Q: What is the target, and where does the binder sit?

A: It is the ribonuclease VapC from the Terrabacteria group, possibly a single domain of it. A helical minibinder of 87 residues lies across a mostly helical site that mixes hydrophobic and charged side chains. All structures and binding outcomes here are predictions, with no measured affinities behind them.

Q: The target sequence is: MTPLHEALRGIQSLALDSAPVIYFVEANPRYDAVVTEVFRQFVEGTIRGLTSVVTLTEVLVVPMRIGDSFLARAYRELLLNSTDFATVPVTSEIAIRAAELCARYGLRTPDALQIATALAHRCDAFLTNDARLKQVDAVRVLVLDDLAEEVSGD

The starting binder, our first incumbent, is: SEYVEAKRKLKVAIYVGYIHMGTELDASGVPKEDRDDLRELLEIALEAGEEYVEKFGDDEELEAAMELVKEMLEAIEKADEEDAANN

In silico complex, binder last:
Amino acid sequence: MTPLHEALRGIQSLALDSAPVIYFVEANPRYDAVVTEVFRQFVEGTIRGLTSVVTLTEVLVVPMRIGDSFLARAYRELLLNSTDFATVPVTSEIAIRAAELCARYGLRTPDALQIATALAHRCDAFLTNDARLKQVDAVRVLVLDDLAEEVSGD
Amino acid sequence: SEYVEAKRKLKVAIYVGYIHMGTELDASGVPKEDRDDLRELLEIALEAGEEYVEKFGDDEELEAAMELVKEMLEAIEKADEEDAANN
Repeated sequence: MTPLHEALRGIQSLALDSAPVIYFVEANPRYDAVVTEVFRQFVEGTIRGLTSVVTLTEVLVVPMRIGDSFLARAYRELLLNSTDFATVPVTSEIAIRAAELCARYGLRTPDALQIATALAHRCDAFLTNDARLKQVDAVRVLVLDDLAEEVSGD
Repeated sequence: SEYVEAKRKLKVAIYVGYIHMGTELDASGVPKEDRDDLRELLEIALEAGEEYVEKFGDDEELEAAMELVKEMLEAIEKADEEDAANN
């Protein structure tokens, strides 16, 4: 029994901010097992993945800066070419909802845009590395540190 | 490190392979341009894995990933051969 599988029970749609995407592509030693399982479920069609177009900008900065065409191509494929993972635009409605979230919870604009996107698309949960986002009670927030905790002897 | 780099490239290339070919590894419906792009990605990842094993010896995890990448490359080659046979 894993915390991730318990958290994902009954979830059909999962929104992500940029950190889980980066951790998957970069094979982050701490979070790799958790995010790999999440992305496996996207490819199998068990859960639909979704993120804001803001993620696309955030993940491409470093690959473009250092000229890593392999990494840039990997991000583009993952975010733009999958039928089970959608990267969606920031509409005026999403932007207004994000402003409300900023005003109410003191969120930074990128975080508010991601959560507003999840709400607009009626995602069942929102996956992030930032525990502060749990304060937003309008959506179920899953925090990577809670899911990646290790019990010795797994 | 060279291990993390090889593991990262193989993992990502495999995932992109699944995006295009599904878990059945069927390249017959993949447009040629996309097959060419995917082949390049898989070859870069395979080369990274091969370089690691050559320098540092066998690694069970990397070798399993490399075998899967080879299967994906074979699927692409089969689709390319079918296109050539139709000329």

Each round mutates the incumbent, the best design so far, and is compared with it. How does K11E/L41E fare?

A: Binder Lys11, in helix 1, lies against target Phe24, hydrogen-bonds to its backbone and forms a salt bridge with Asp32. Binder Leu41, in helix 2, rests on target Phe70 and Arg73. The result is a large predicted loss, with no reliable placement of the binder. Acids plausibly suit neither spot, one facing an aspartate and the other an aromatic ring.

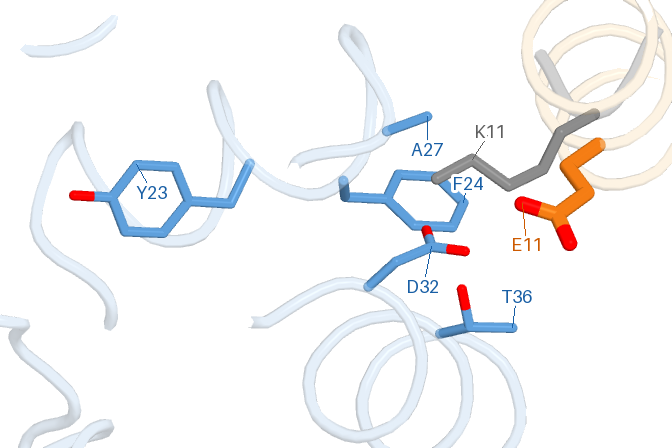
K11E near target Phe24 and Asp32, with the old side chain gray, the new one orange and target residues blue. Throughout, dashed lines are the polar contacts of just the one model drawn; a bond that most other predictions lack is treated as absent in the text.

Q: What about R8K/L41V?

A: Binder Arg8, in helix 1, leans on target Val25 and Glu26, while Leu41 spans target Phe70 and Arg73. This design is predicted to bind more weakly. Lys8 keeps both partners, but Val41 reaches only Phe70, so its shorter length may contribute.

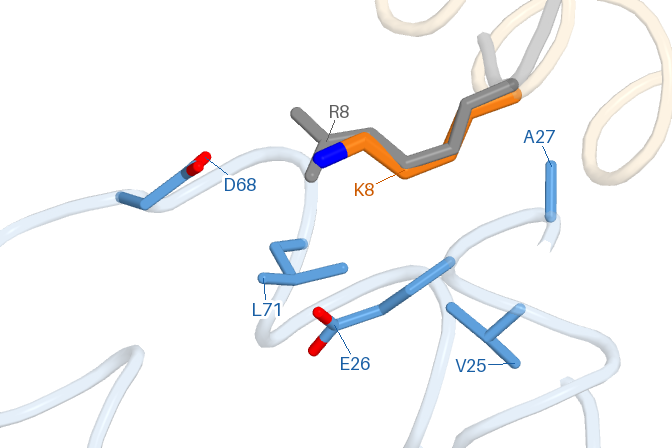
R8K with target Val25, Glu26 and Ala27.

Q: And R8V/K11T?

A: These replace the binder's long, basic side chains over target Val25 and Glu26, and over Phe24 and Asp32. Predicted binding is far weaker, and no dependable pose emerges. Short, branched residues probably cannot bridge the gap, and neither offers a charge to those acids.

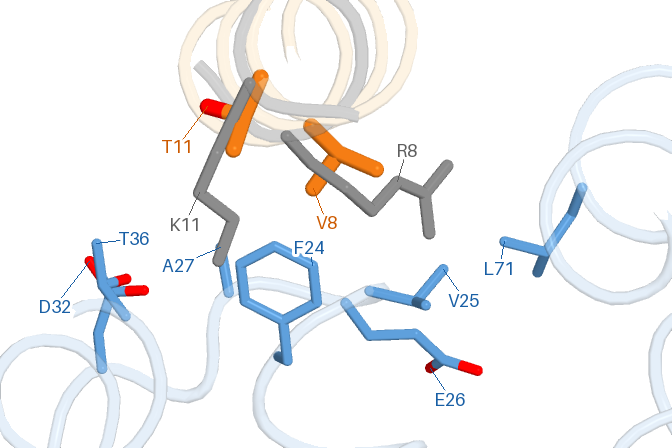
R8V/K11T with target Phe24, Val25, Glu26 and Asp32.

Q: What does E40Q/L41Q do?

A: In helix 2, binder Glu40 forms a salt bridge with target Arg73, beside Leu41 on Phe70 and Arg73. A predicted loss follows. Gln40 hydrogen-bonds to Arg73 and Gln41 keeps leucine's partners, but a charge pair is gone and a polar group now meets the ring; either could matter.

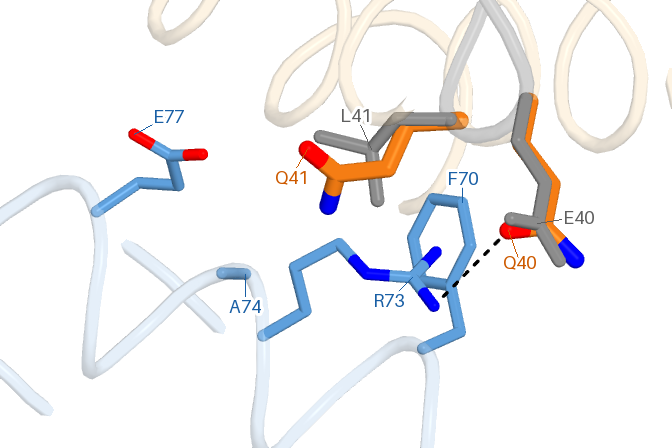
E40Q/L41Q with target Phe70 and Arg73.

Q: How about K11Q/I19A?

A: Binder Lys11 holds target Phe24 and Asp32, and Ile19, farther along helix 1, touches target Asn81 and Ser82 in a loop. The mutant is predicted to bind more weakly. Gln11 keeps the Phe24 contacts but trades the salt bridge for a hydrogen bond, while Ala19 touches only Ser82. Lost charge and lost bulk are both possible causes.

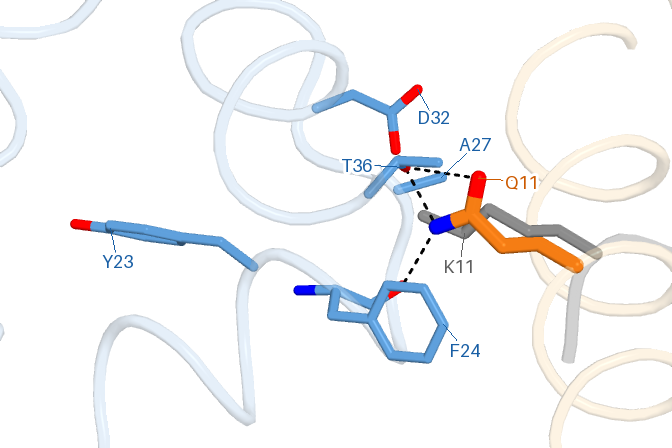
K11Q with target Phe24 and Asp32.

Q: What happens with H20Q/I44V?

A: Binder His20, in helix 1, lies against target Glu77 and hydrogen-bonds to it; Ile44, in helix 2, meets target Phe70. The pair gives a predicted loss. Gln20 still bonds to Glu77 and now touches Asn81, Val44 stays on Phe70, and nearby contacts rearrange. Thinner coverage of the ring might contribute, but the contacts give no clear explanation.

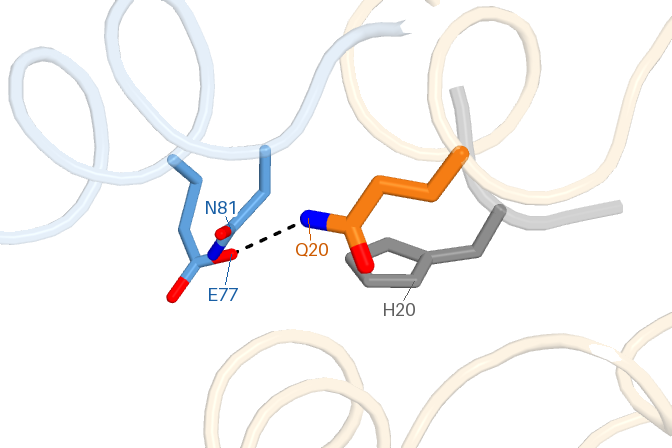
H20Q with target Glu77 and Asn81.

Q: Where does R8F/D37Y lead?

A: Binder Arg8 rests on target Val25 and Glu26, whereas Asp37, in helix 2, only grazes target Arg73. The predicted loss is large. Phe8 adds target Leu71, and Tyr37 lies against Phe70 and Arg73 while bonding to the backbone of Phe70 and Ala74. However, binder Glu40 loses its salt bridge and Lys9 leaves target Phe70, suggesting that the added bulk displaces useful contacts.

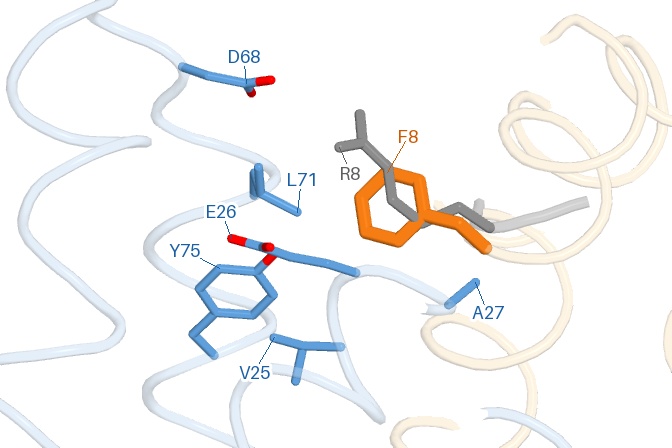
R8F with target Val25, Glu26 and Leu71.

Q: What of V12I/V16S?

A: In helix 1, binder Val12 sits against target Val25 and Ala74, and Val16 against Glu77. The design is predicted to bind much more weakly, with its position left uncertain. Isoleucine may crowd a snug spot, or serine may supply too little nonpolar surface.

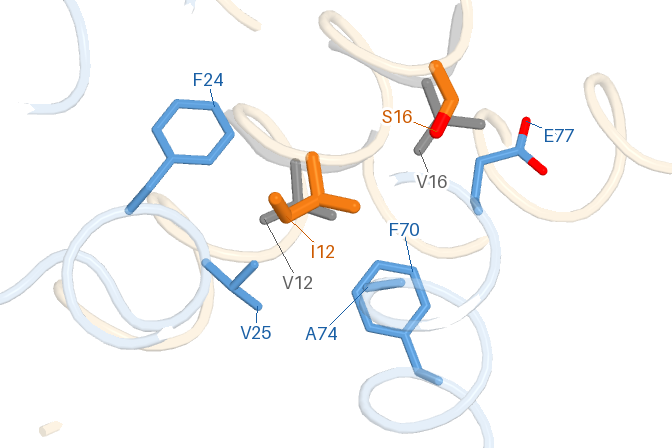
V12I/V16S with target Val25, Ala74 and Glu77.

Q: And Y18N/E40Q?

A: Binder Tyr18, in helix 1, covers target Val43, and Glu40 pairs with target Arg73. This brings a large predicted loss and no trustworthy pose. The earlier design carrying E40Q kept its pose, which hints that the ring over Val43 matters, although the accompanying mutation differs.

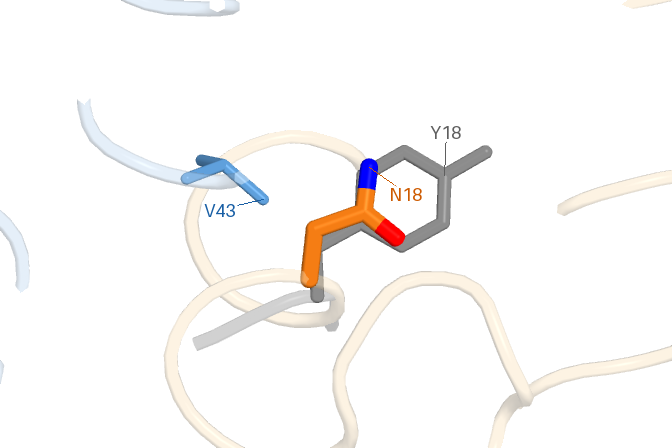
Y18N with target Val43.

Q: How does I19V/E40D do?

A: Binder Ile19 meets target Asn81 and Ser82, while Glu40 bridges to target Arg73. Binding is predicted to be much weaker. Val19 retains only Ser82, Asp40 keeps the salt bridge, and binder Glu5 comes close to the like charge of target Asp68. Shortening both side chains may force a less favorable seating.

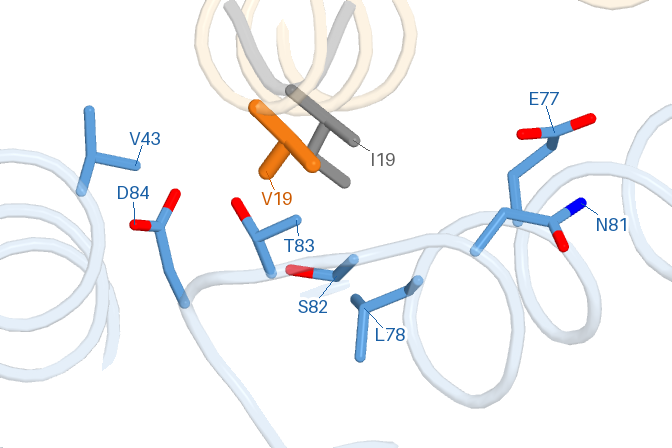
I19V with target Val43, Asn81 and Ser82.

Q: What comes of K9Q/H20Y?

A: Binder Lys9, in helix 1, lies along target Phe70, and His20 bonds to target Glu77. The outcome is a large predicted loss. Gln9 stays on Phe70, and Tyr20 touches and hydrogen-bonds to both Glu77 and Asn81. Binder Asp37 gains a salt bridge with target Arg73 as Leu41 slips off that residue. These contacts do not account for so steep a drop.

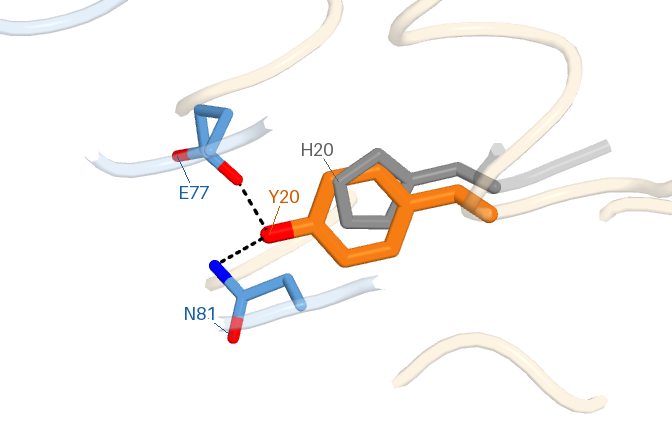
H20Y with target Glu77 and Asn81.

Q: What about K11R/A45V?

A: Binder Lys11 engages target Phe24 and Asp32, while Ala45, in helix 2, just brushes target Phe70. The mutant is predicted to bind far more weakly and has no credible docking position. The charge is preserved, so shape may be responsible, through either arginine's broad tip or valine's extra bulk.

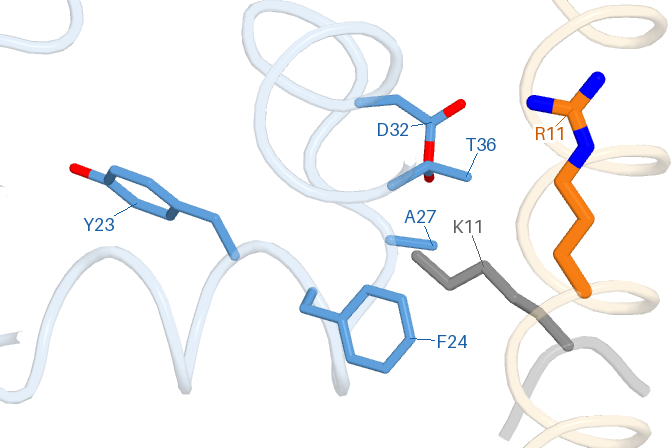
K11R with target Phe24 and Asp32.

Q: And I19L/D37N?

A: Binder Ile19 touches target Asn81 and Ser82, and Asp37 has only a glancing contact with target Arg73. A large predicted gain makes this the incumbent. Leu19 nestles against target Phe42, Val43 and Ser82, and its backbone hydrogen-bonds to Thr83. Asn37 bonds to target Arg73 and lies against Glu77, while binder Tyr15 adds target Thr36 and Arg40 but leaves Leu78. Leucine's shape seems to reach a hydrophobic patch that isoleucine, valine and alanine miss, and a neutral amide may sit better than an acid beside Glu77. Neither mutation can take sole credit.

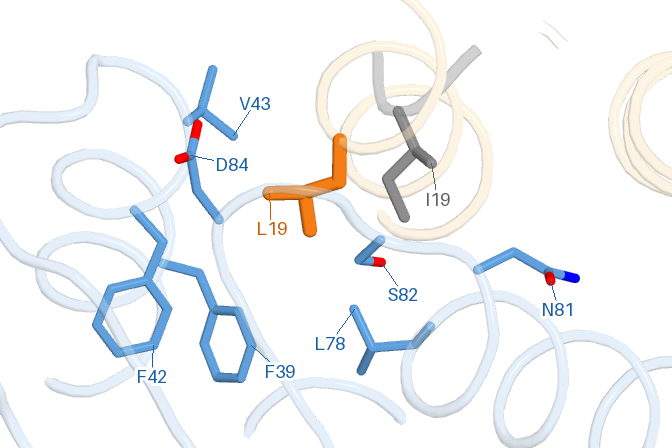
I19L with target Phe42, Val43 and Ser82.

Q: What does R8H/L41P do?

A: In the new incumbent, binder Arg8 rests on target Glu26 and Ala27, and Leu41 on Phe70, Arg73 and Ala74. This design is predicted to bind much more weakly. His8 bonds to the target backbone at Phe24, Val25 and Ala27, but Pro41 loses Ala74, and binder His20 and Asn37 no longer lie against target Glu77. Proline may distort helix 2, though the two effects cannot be separated.

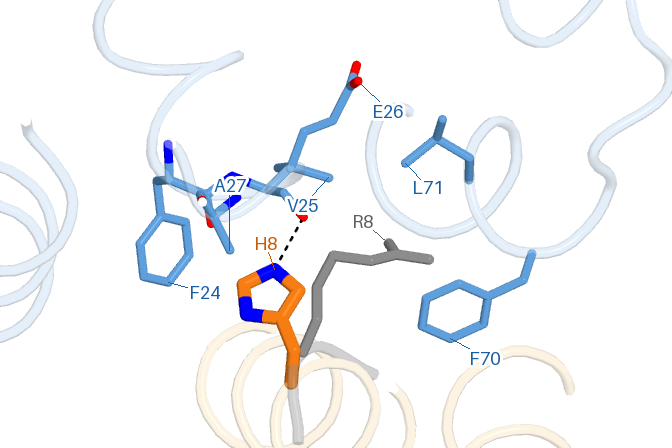
R8H with target Phe24, Val25, Glu26 and Ala27.

Q: How about H20Q/D34N?

A: Binder His20 now bonds to the backbone of target Glu77 and touches Glu77 and Asn81; Asp34, in helix 2, also touches Asn81. With a predicted gain, this becomes the incumbent. Gln20 bonds to Glu77 and touches Asn81, Asn34 bonds to Asn81, and binder Asn37 adds a hydrogen bond to Glu77. A network of neutral amides plausibly suits this polar patch. H20Q was also part of an earlier predicted loss, so any benefit may depend on its surroundings.

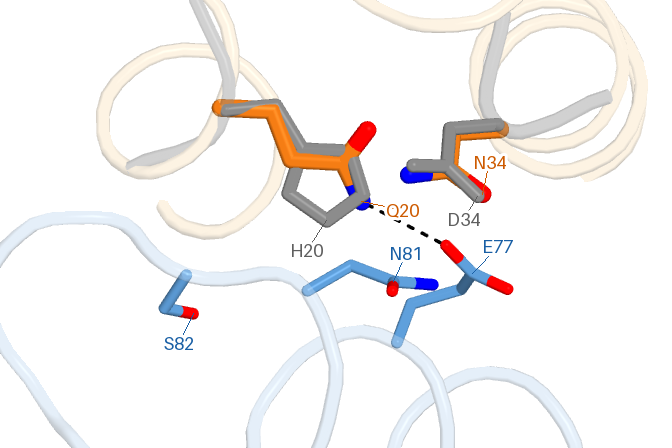
H20Q/D34N with target Glu77, Asn81 and Ser82.

Q: Which design is best overall?

A: The one carrying I19L/H20Q/D34N/D37N, which has a confidently modelled interface and is predicted to bind far more tightly than the start.

Its sequence is: SEYVEAKRKLKVAIYVGYLQMGTELDASGVPKENRDNLRELLEIALEAGEEYVEKFGDDEELEAAMELVKEMLEAIEKADEEDAANN

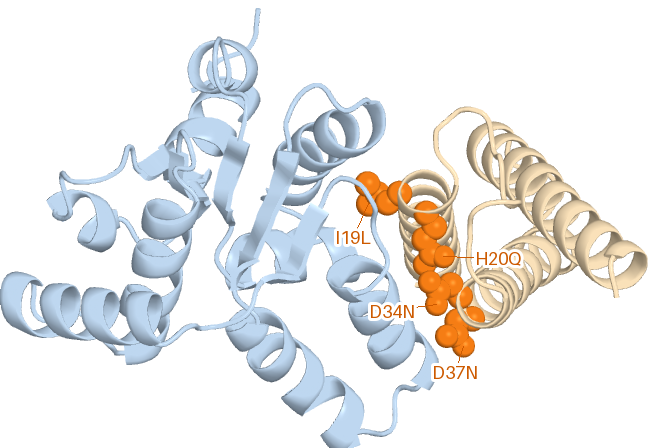
The final complex, with the target pale blue, the binder pale orange and side chains that differ from the start as orange spheres.

Q: What does this target want from a binder?

A: Since mutations came in pairs, individual preferences are inferences. On helix 1, the predictions favor Lys11 against target Phe24 and Asp32, Leu19 against Phe42 and Val43, and aromatic cover from Tyr15 and Tyr18 around Val43, though Tyr15 was never varied. They also favor keeping the binder's long, basic Arg8 and Lys9 and compact, nonpolar Val12 and Val16.

On helix 2, they favor hydrophobic Leu41 and Ile44 over target Phe70, and the full-length acid Glu40 opposite Arg73. Neutral amides at binder positions 20, 34 and 37 appear to suit the patch formed by target Arg73, Glu77 and Asn81.

They disfavor replacing Lys11, shrinking position 18 or 19, putting polar residues or proline at 41, and adding aromatic bulk at 8, 20 or 37, even where that creates new contacts.